# Reading an antibody interface on an HPr domain, one swap at a time

The target is an HPr domain-containing protein from an unclassified *Geomicrobium*, and the sequence used here may be just one domain of it. HPr proteins are best known as small phosphate carriers in bacterial sugar uptake.

Target sequence: MREAQIITIQLDENQTIFELSHCLSRYKSEVFVKKRVGGALYDVNLKSVLGLINLQLKNDDVVTVYAVGHDSREAVEAAVDFLS

The binder is an antibody Fv, the pair of variable domains that recognizes a target. HC marks its heavy chain and LC its light chain. Numbering simply counts along each chain, so it won't match the usual antibody schemes. Residues without an HC or LC label belong to the target.

Starting design, HC then LC: VH: DVQLQESGPSLVKPSQTLSLTCSVTGDSITSRGWSWIRKFPGNRLEYMGFVFNAGVQFYNPSLKSRISITRDTSKNQYYLDLNSVTTEDTATYYCANLLPYYWGQGTLVTVSA VL: DIVLTQSPATLSVTPGNSVSLSCRASQSVGNILHWYQQKSHESPRLLIKYADERLSGIPSRFSGSGSGTDFTLSINSVETEDFGMYFCQQDLNATVTFGGGTKLEIK

This is the structural model for those sequences.
Amino acid sequence: MREAQIITIQLDENQTIFELSHCLSRYKSEVFVKKRVGGALYDVNLKSVLGLINLQLKNDDVVTVYAVGHDSREAVEAAVDFLS
Amino acid sequence: DVQLQESGPSLVKPSQTLSLTCSVTGDSITSRGWSWIRKFPGNRLEYMGFVFNAGVQFYNPSLKSRISITRDTSKNQYYLDLNSVTTEDTATYYCANLLPYYWGQGTLVTVSA
Amino acid sequence: DIVLTQSPATLSVTPGNSVSLSCRASQSVGNILHWYQQKSHESPRLLIKYADERLSGIPSRFSGSGSGTDFTLSINSVETEDFGMYFCQQDLNATVTFGGGTKLEIK
Repeated sequence: MREAQIITIQLDENQTIFELSHCLSRYKSEVFVKKRVGGALYDVNLKSVLGLINLQLKNDDVVTVYAVGHDSREAVEAAVDFLS
Repeated sequence: DVQLQESGPSLVKPSQTLSLTCSVTGDSITSRGWSWIRKFPGNRLEYMGFVFNAGVQFYNPSLKSRISITRDTSKNQYYLDLNSVTTEDTATYYCANLLPYYWGQGTLVTVSA
Repeated sequence: DIVLTQSPATLSVTPGNSVSLSCRASQSVGNILHWYQQKSHESPRLLIKYADERLSGIPSRFSGSGSGTDFTLSINSVETEDFGMYFCQQDLNATVTFGGGTKLEIK
């Protein structure tokens, strides 16, 4: 029901945030990324395009991708494939 | 820390282009996404659109071909252009960051003949 | 488009009492629902993101709950500084819409 992976962000410069959000819309699980910035931990729903862009993911960022729901393993795998 | 300030005309005639500037201090405009939001008389809010970089932007479908949001990184400013305005575009216009934590003070633009 | 319906339109309360504000979405938005406060002559202020995550500096008397289509903003022991407009907003994928607002006013 809950799956998590720690990854290093590697985004293709041609990828769009809309493609990630669209890709994840087929999964019923809520999918999140956690990013530590200084002493603060940010936790953003990946189906939120505004939240995802606002998180300011950069290549070489180390983040946790996790999902909660019935299809959480598949959802995490899809998100990780897009982000790494 | 981050501050936003709208500037531009307070009165625009119908059929003209409404052009506004947002000046950003306390952060580089290249590090975030930036949006325009307006509040109509009667307190209805509308998210107009955003720009993140040259290849990533979004416009509210209701504004579709009338809206353009652009930026000038050398001035640390971003802009709203809304074409072919009518009196229904009378609103207070806010600049803001993307999921907006930071808002400008807002500027009232009246569209009147 | 995803329509957010806020109720009631106006809520009158005596300071010290608790209130709940409702936001209903026309289709499921998961937890992608945010709450804003706007006092007279001020810009909106984000209070709660993702249904229940209170922003730093927002008093603990504010809390959010709900998921899917039904969301609630609760204010325990309303203070005089809390009067004003409250808006919900969703941003599922690239669709961004606001609710019509609830005016919180002194009884």

The site combines helix, strand and loop. Its helices offer greasy residues such as Phe18, Leu50 and Ile53, along with polar ones such as Asn14, Ser21 and Asn54. Strand residues Asp43, Val44 and Asn45 lead into a loop with Lys47 and Ser48. In the starting model, HC mostly covers the greasy part, with HC Phe50, Val56, Phe58, Leu98 and Leu99. LC handles the more polar side, with Asn31, Ile32, Tyr50, Asp91 and Asn93.

The structures and the outcomes alike are computed, not measured, so read every statement about binding as a model's forecast. Each design below is compared with the incumbent, the best one so far.

## HC arginine 32 to asparagine

What happens when a long, charged side chain in the first heavy-chain loop becomes a short, neutral one? Very little: the predicted effect is about neutral, and the starting design stays the incumbent. HC Arg32 only brushes Gln56 at the edge of the site, and HC Asn32 has similarly light contact with Asn54 and Gln56. The arginine's charge probably contributes little here.

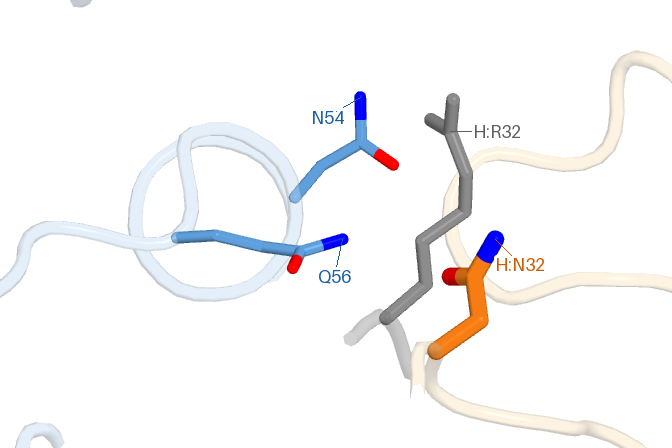
HC arginine 32 to asparagine, with the old side chain in gray, the new one in orange and the target's Asn54 and Gln56 in blue. Throughout, dashed lines are the polar contacts of just the one model drawn; some don't hold up in repeat predictions, and the text doesn't count them.

## LC isoleucine 32 to lysine, with LC aspartate 91 to tyrosine

Can two neighboring light-chain loops take a lysine and a tyrosine at once? This design is strongly disfavored by the calculation, and the incumbent stays. LC Ile32 had rested against Asn45, Lys47 and Ser48, while LC Asp91 hydrogen-bonded to Ser48 and to the backbone of Leu50. With both swaps the model no longer settles on a way to bind, so there are no new contacts to compare. Nor can this design say which swap does the harm.

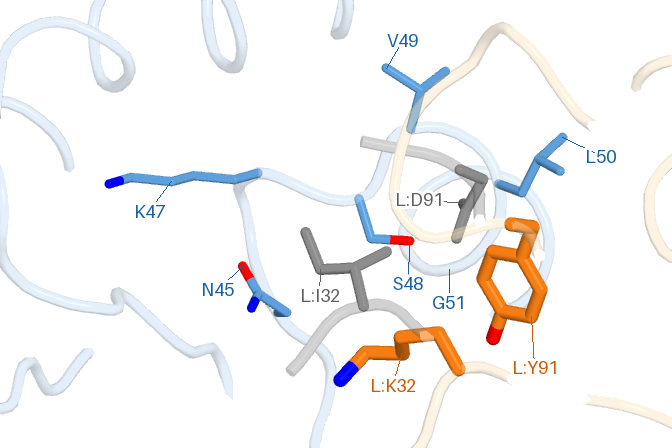
LC isoleucine 32 to lysine and LC aspartate 91 to tyrosine, near the target's Asn45, Lys47, Ser48 and Leu50.

## LC aspartate 91 to asparagine

Does LC Asp91 need its charge, or would a neutral side chain of nearly the same size do? By the model, the asparagine version is far less likely to bind, and the incumbent is unchanged. The aspartate bonds to Ser48 and to the backbone of Leu50, and also touches Leu50's side chain. The new design has no reliable binding pose. Since size hardly changes, the lost negative charge is the likeliest culprit.

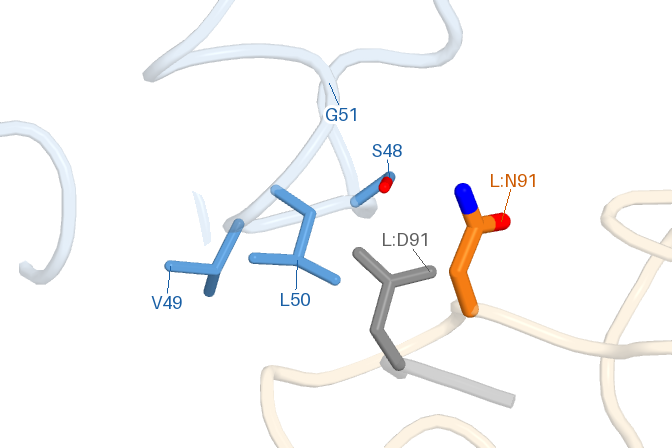
LC aspartate 91 to asparagine, near the target's Ser48, Val49 and Leu50.

## LC tyrosine 50 to valine

What if the tyrosine in the second light-chain loop shrinks to valine? The modelled interaction gets much weaker, and the swap is not kept. LC Tyr50 lies against Asn45 and Ser48 and hydrogen-bonds to Ser48. Valine gives up the aromatic ring and the hydroxyl group together, and the model finds no dependable placement for the result. This swap alone can't show which of the two losses matters.

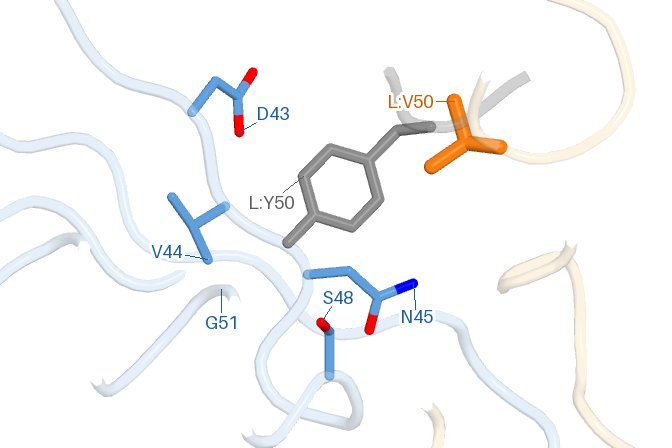
LC tyrosine 50 to valine, near the target's Asp43, Asn45 and Ser48.

## LC isoleucine 32 to arginine

Would a long, positively charged side chain suit LC position 32, with no other change? It makes a far poorer predicted binder, so the incumbent stands. The isoleucine it replaces sits against Asn45, Lys47 and Ser48, and the arginine design yields no trustworthy pose. A plausible reason is charge: arginine would bring a second positive group close to Lys47. The lysine tried earlier would have done the same, though it came with another swap.

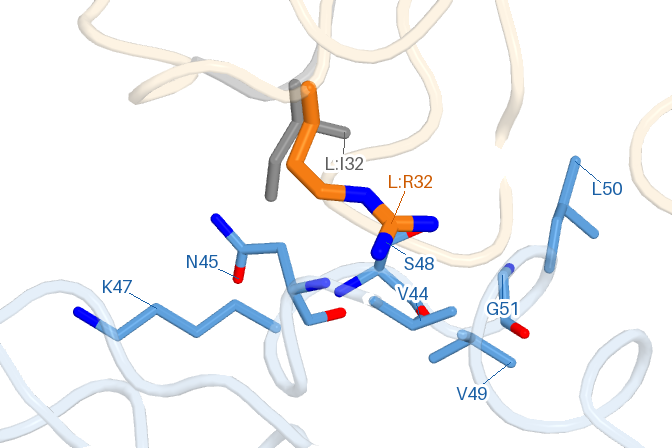
LC isoleucine 32 to arginine, with the variant laid onto the earlier design's pose near the target's Asn45, Lys47 and Ser48.

## HC leucine 98 to phenylalanine

Could a larger greasy side chain in the third heavy-chain loop cover more of the target's greasy patch? The predicted effect is strongly negative, and leucine stays. HC Leu98 nestles against Leu50 and Ile53, at the center of that patch. With phenylalanine, the model can't place the binder with any certainty. The added bulk may simply not fit, even though its greasy character is right.

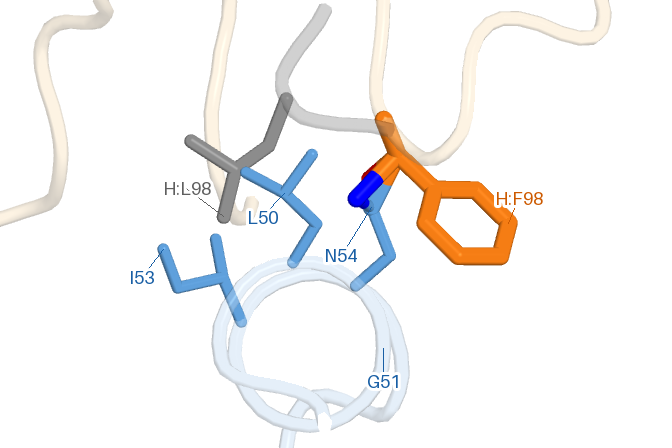
HC leucine 98 to phenylalanine, near the target's Leu50, Ile53 and Asn54.

## HC arginine 32 to glycine, with HC leucine 98 to valine

What about trimming both heavy-chain positions in one design? This pair is favored by the calculation, and it becomes the new incumbent. HC Val98 still covers Leu50 and Ile53, and now reaches Asn54 too. HC Gly32 makes only slight contact with Ile53 and Gln56. Nearby, HC Ser31 trades a backbone hydrogen bond to Gln56 for one from its side chain, and HC Phe52 gains contact with Phe18. Perhaps the smaller side chains let the loops settle closer, but the two swaps came together and neither can claim the gain.

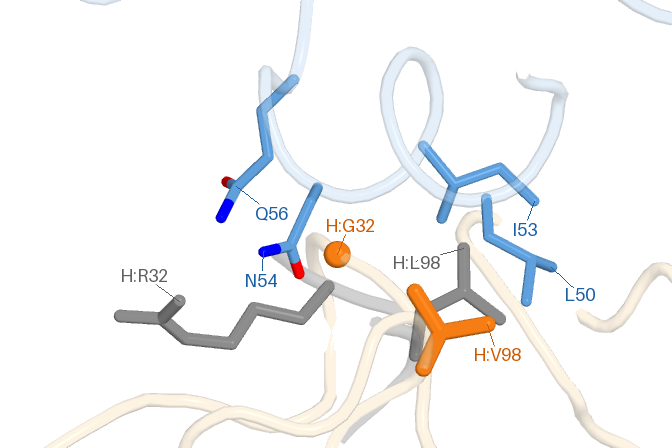
HC leucine 98 to valine and HC arginine 32 to glycine, near the target's Leu50, Ile53, Asn54 and Gln56.

## LC tyrosine 50 to leucine

Is a greasy side chain larger than valine enough at LC position 50? The model rates this design a poorer binder, and tyrosine keeps its place. LC Leu50 grazes Asp43 and Asn45, where LC Tyr50 had lain firmly against Asn45 and Ser48 and bonded to Ser48. The hydrogen bond from HC Ser31 to Gln56 disappears as well. Leucine, like valine, has no flat ring to spread over this polar surface, which may be part of the problem.

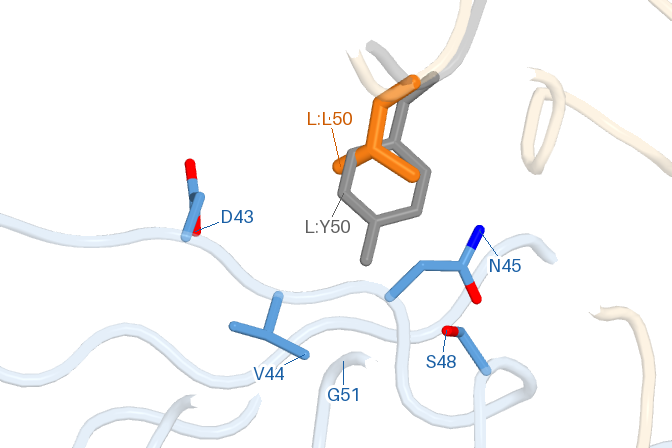
LC tyrosine 50 to leucine, near the target's Asp43, Asn45 and Ser48.

## LC tyrosine 50 to phenylalanine

And if the ring stays but the hydroxyl goes? The modelled interaction gets stronger, and this design takes over as the incumbent. LC Phe50 keeps the contact with Asn45 and Ser48 and gives up only the hydrogen bond to Ser48. Elsewhere, the side chain of LC Asp91 gains a hydrogen bond to the backbone of Leu50. Next to the valine and leucine results, this suggests that the ring matters more here than the hydroxyl.

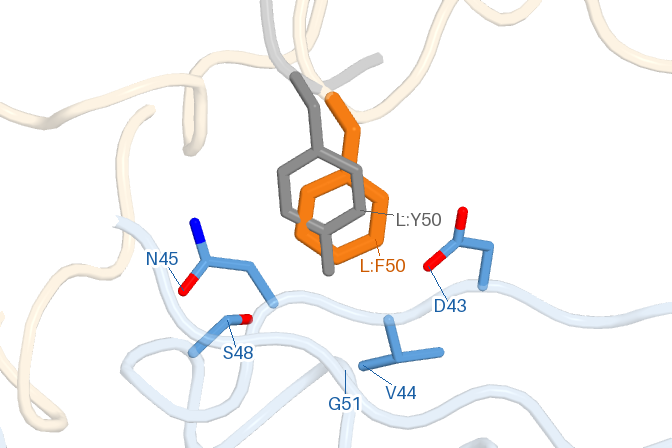
LC tyrosine 50 to phenylalanine, near the target's Asp43, Asn45 and Ser48.

## LC leucine 92 to tyrosine

Can an aromatic side chain do the work of LC Leu92 in the third light-chain loop? By the calculation it does about as well, no better, so leucine is retained. Both side chains rest against Lys47. Around them, LC Asp91 gains a hydrogen bond to the backbone of Val49, while LC Ala94 loses its contact with Val49. Lys47 seems to accept either a greasy or an aromatic neighbor.

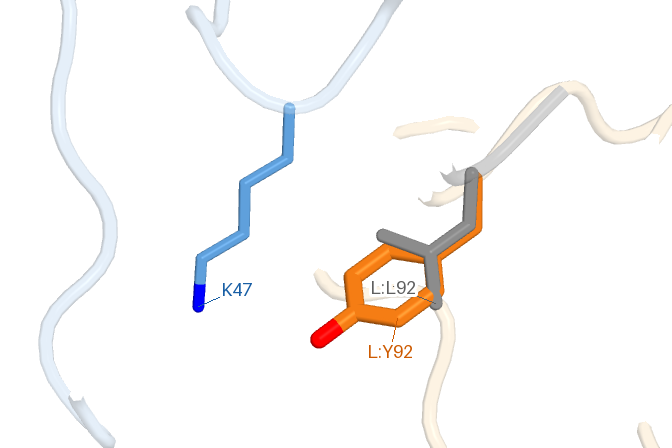
LC leucine 92 to tyrosine, near the target's Lys47.

## LC aspartate 91 to tyrosine

How does tyrosine fare at LC position 91 without a second swap, now in the improved design? It is far less likely to bind, by the model, and aspartate remains. LC Asp91 holds Ser48 and the backbone of Leu50 through hydrogen bonds, and the tyrosine version leaves no clear binding arrangement. Tyrosine is bulkier and lacks the negative charge. The smaller asparagine failed in the model too, so bulk is unlikely to be the whole story.

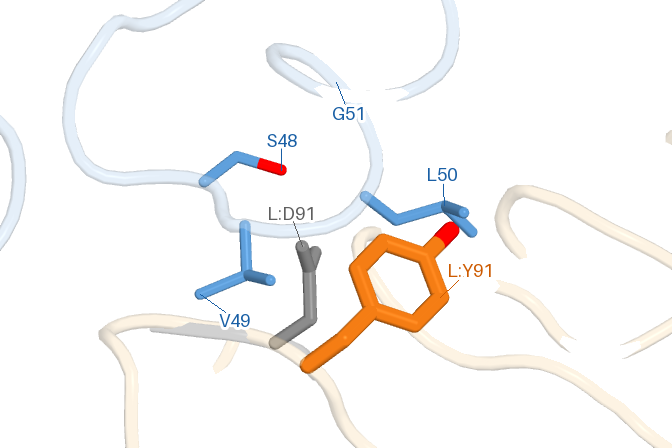
LC aspartate 91 to tyrosine, near the target's Ser48, Val49 and Leu50.

## HC tyrosine 101 to alanine, with LC asparagine 31 to lysine

What follows from changing one polar contact on each chain? The design is a poorer predicted binder, and neither swap is carried forward. HC Tyr101 had touched and hydrogen-bonded to Asn54, and LC Asn31 had hydrogen-bonded to Asn45. Their replacements hold nothing steadily. HC Val56 also loses Phe18, and LC Phe50 loses Asn45. Both original bonds vanish together, so the blame can't be divided.

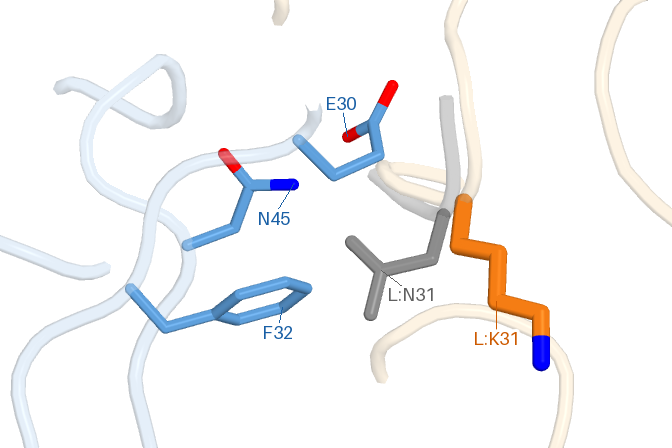
LC asparagine 31 to lysine, from the design that also changes HC tyrosine 101 to alanine, near the target's Glu30, Phe32 and Asn45.

## LC glycine 30 to histidine

Does giving LC position 30 a real side chain help it reach Glu30? The contact grows, but the predicted effect is about nil, and glycine stays. LC His30 now lies against Glu30, which the glycine had scarcely met. Meanwhile LC Ala94 loses its contact with Val49. One contact gained and another lost may roughly cancel out.

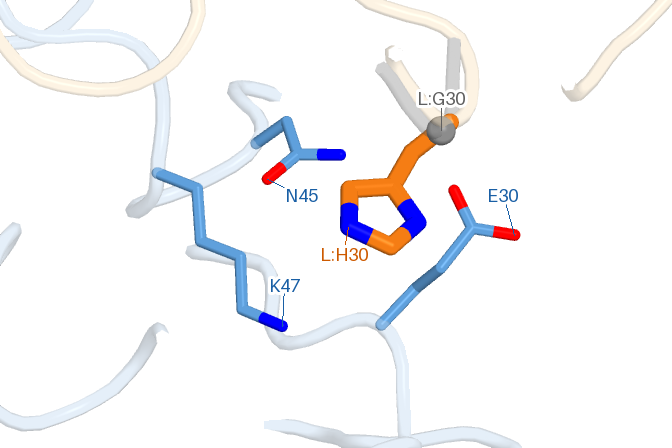
LC glycine 30 to histidine, near the target's Glu30, Asn45 and Lys47.

## HC valine 98 to glycine

If valine works at HC position 98, can the side chain shrink away altogether? The calculation puts this design far behind, and valine stays. HC Val98 covers Leu50 and Ile53, whereas HC Gly98 has only faint contact with Leu50 and Asn54. Glycine has no side chain to fill the space, which probably leaves the greasy patch poorly covered.

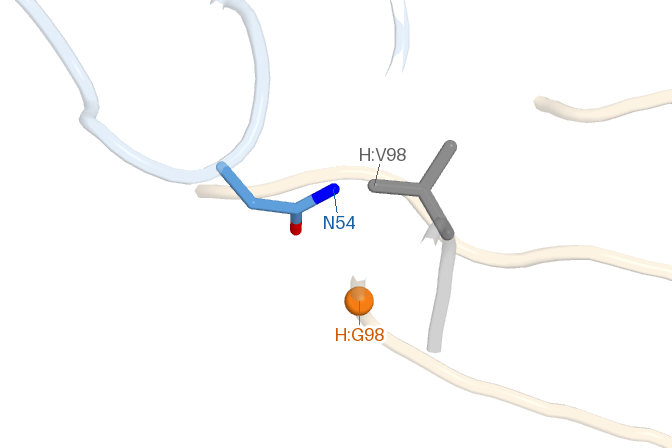
HC valine 98 to glycine, with the old binder laid onto the new pose near the target's Asn54.

## LC glutamate 53 to glutamine

What does a neutral side chain do at LC position 53, where glutamate has no steady contact with the target? The result is a better predicted binder, and it becomes the incumbent. The side chain of LC Gln53 hydrogen-bonds to the backbone of Asp43, although LC Ala94 loses its contact with Val49. Removing a negative charge near the acidic Asp43 may also help.

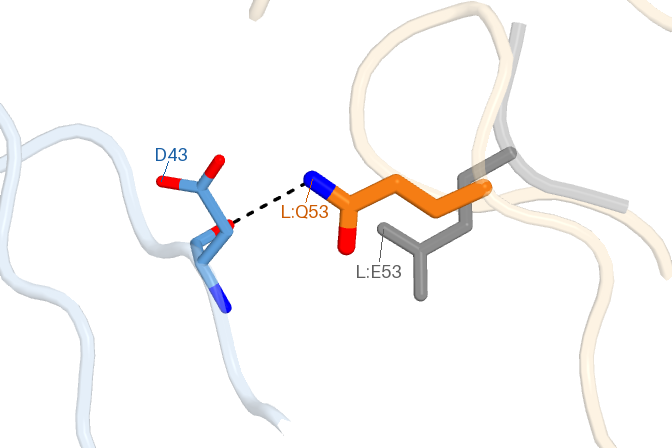
LC glutamate 53 to glutamine, near the target's Asp43.

## The design that comes out on top

The best design overall carries four swaps: HC arginine 32 to glycine, HC leucine 98 to valine, LC tyrosine 50 to phenylalanine and LC glutamate 53 to glutamine. The model expects it to bind far better than the starting design and is confident in the interface.

Final design, HC then LC: VH: DVQLQESGPSLVKPSQTLSLTCSVTGDSITSGGWSWIRKFPGNRLEYMGFVFNAGVQFYNPSLKSRISITRDTSKNQYYLDLNSVTTEDTATYYCANVLPYYWGQGTLVTVSA VL: DIVLTQSPATLSVTPGNSVSLSCRASQSVGNILHWYQQKSHESPRLLIKFADQRLSGIPSRFSGSGSGTDFTLSINSVETEDFGMYFCQQDLNATVTFGGGTKLEIK

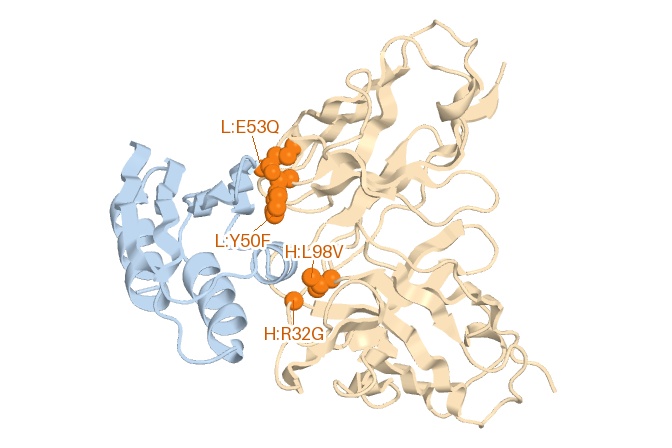
The whole final complex, with the target in pale blue, the binder in pale orange and the side chains that differ from the start as orange spheres.

## What this target wants from a binder

The predictions favor a greasy heavy-chain surface over Phe18, Leu50 and Ile53. In the final model, HC Phe50, Phe52, Val56, Phe58, Val98 and Leu99 share that work. Position 98 is the most sensitive one tested there: valine does well, though it arrived with glycine 32, while phenylalanine seems too large and glycine too small.

On the light chain, keep aspartate at position 91, where both asparagine and tyrosine lose out heavily. Position 50 favors an aromatic ring, with phenylalanine ahead of tyrosine and both ahead of leucine, and valine also failing badly. Position 32 wants a greasy side chain, and positive charge beside Lys47 is best avoided. Glutamine at position 53 adds a useful predicted bond to Asp43's backbone.

HC Tyr101 and LC Asn31 are worth keeping as a pair, since it is unknown which matters more. LC positions 30 and 92 look tolerant of the single swaps tried, and so does HC position 32, so changes there promise less.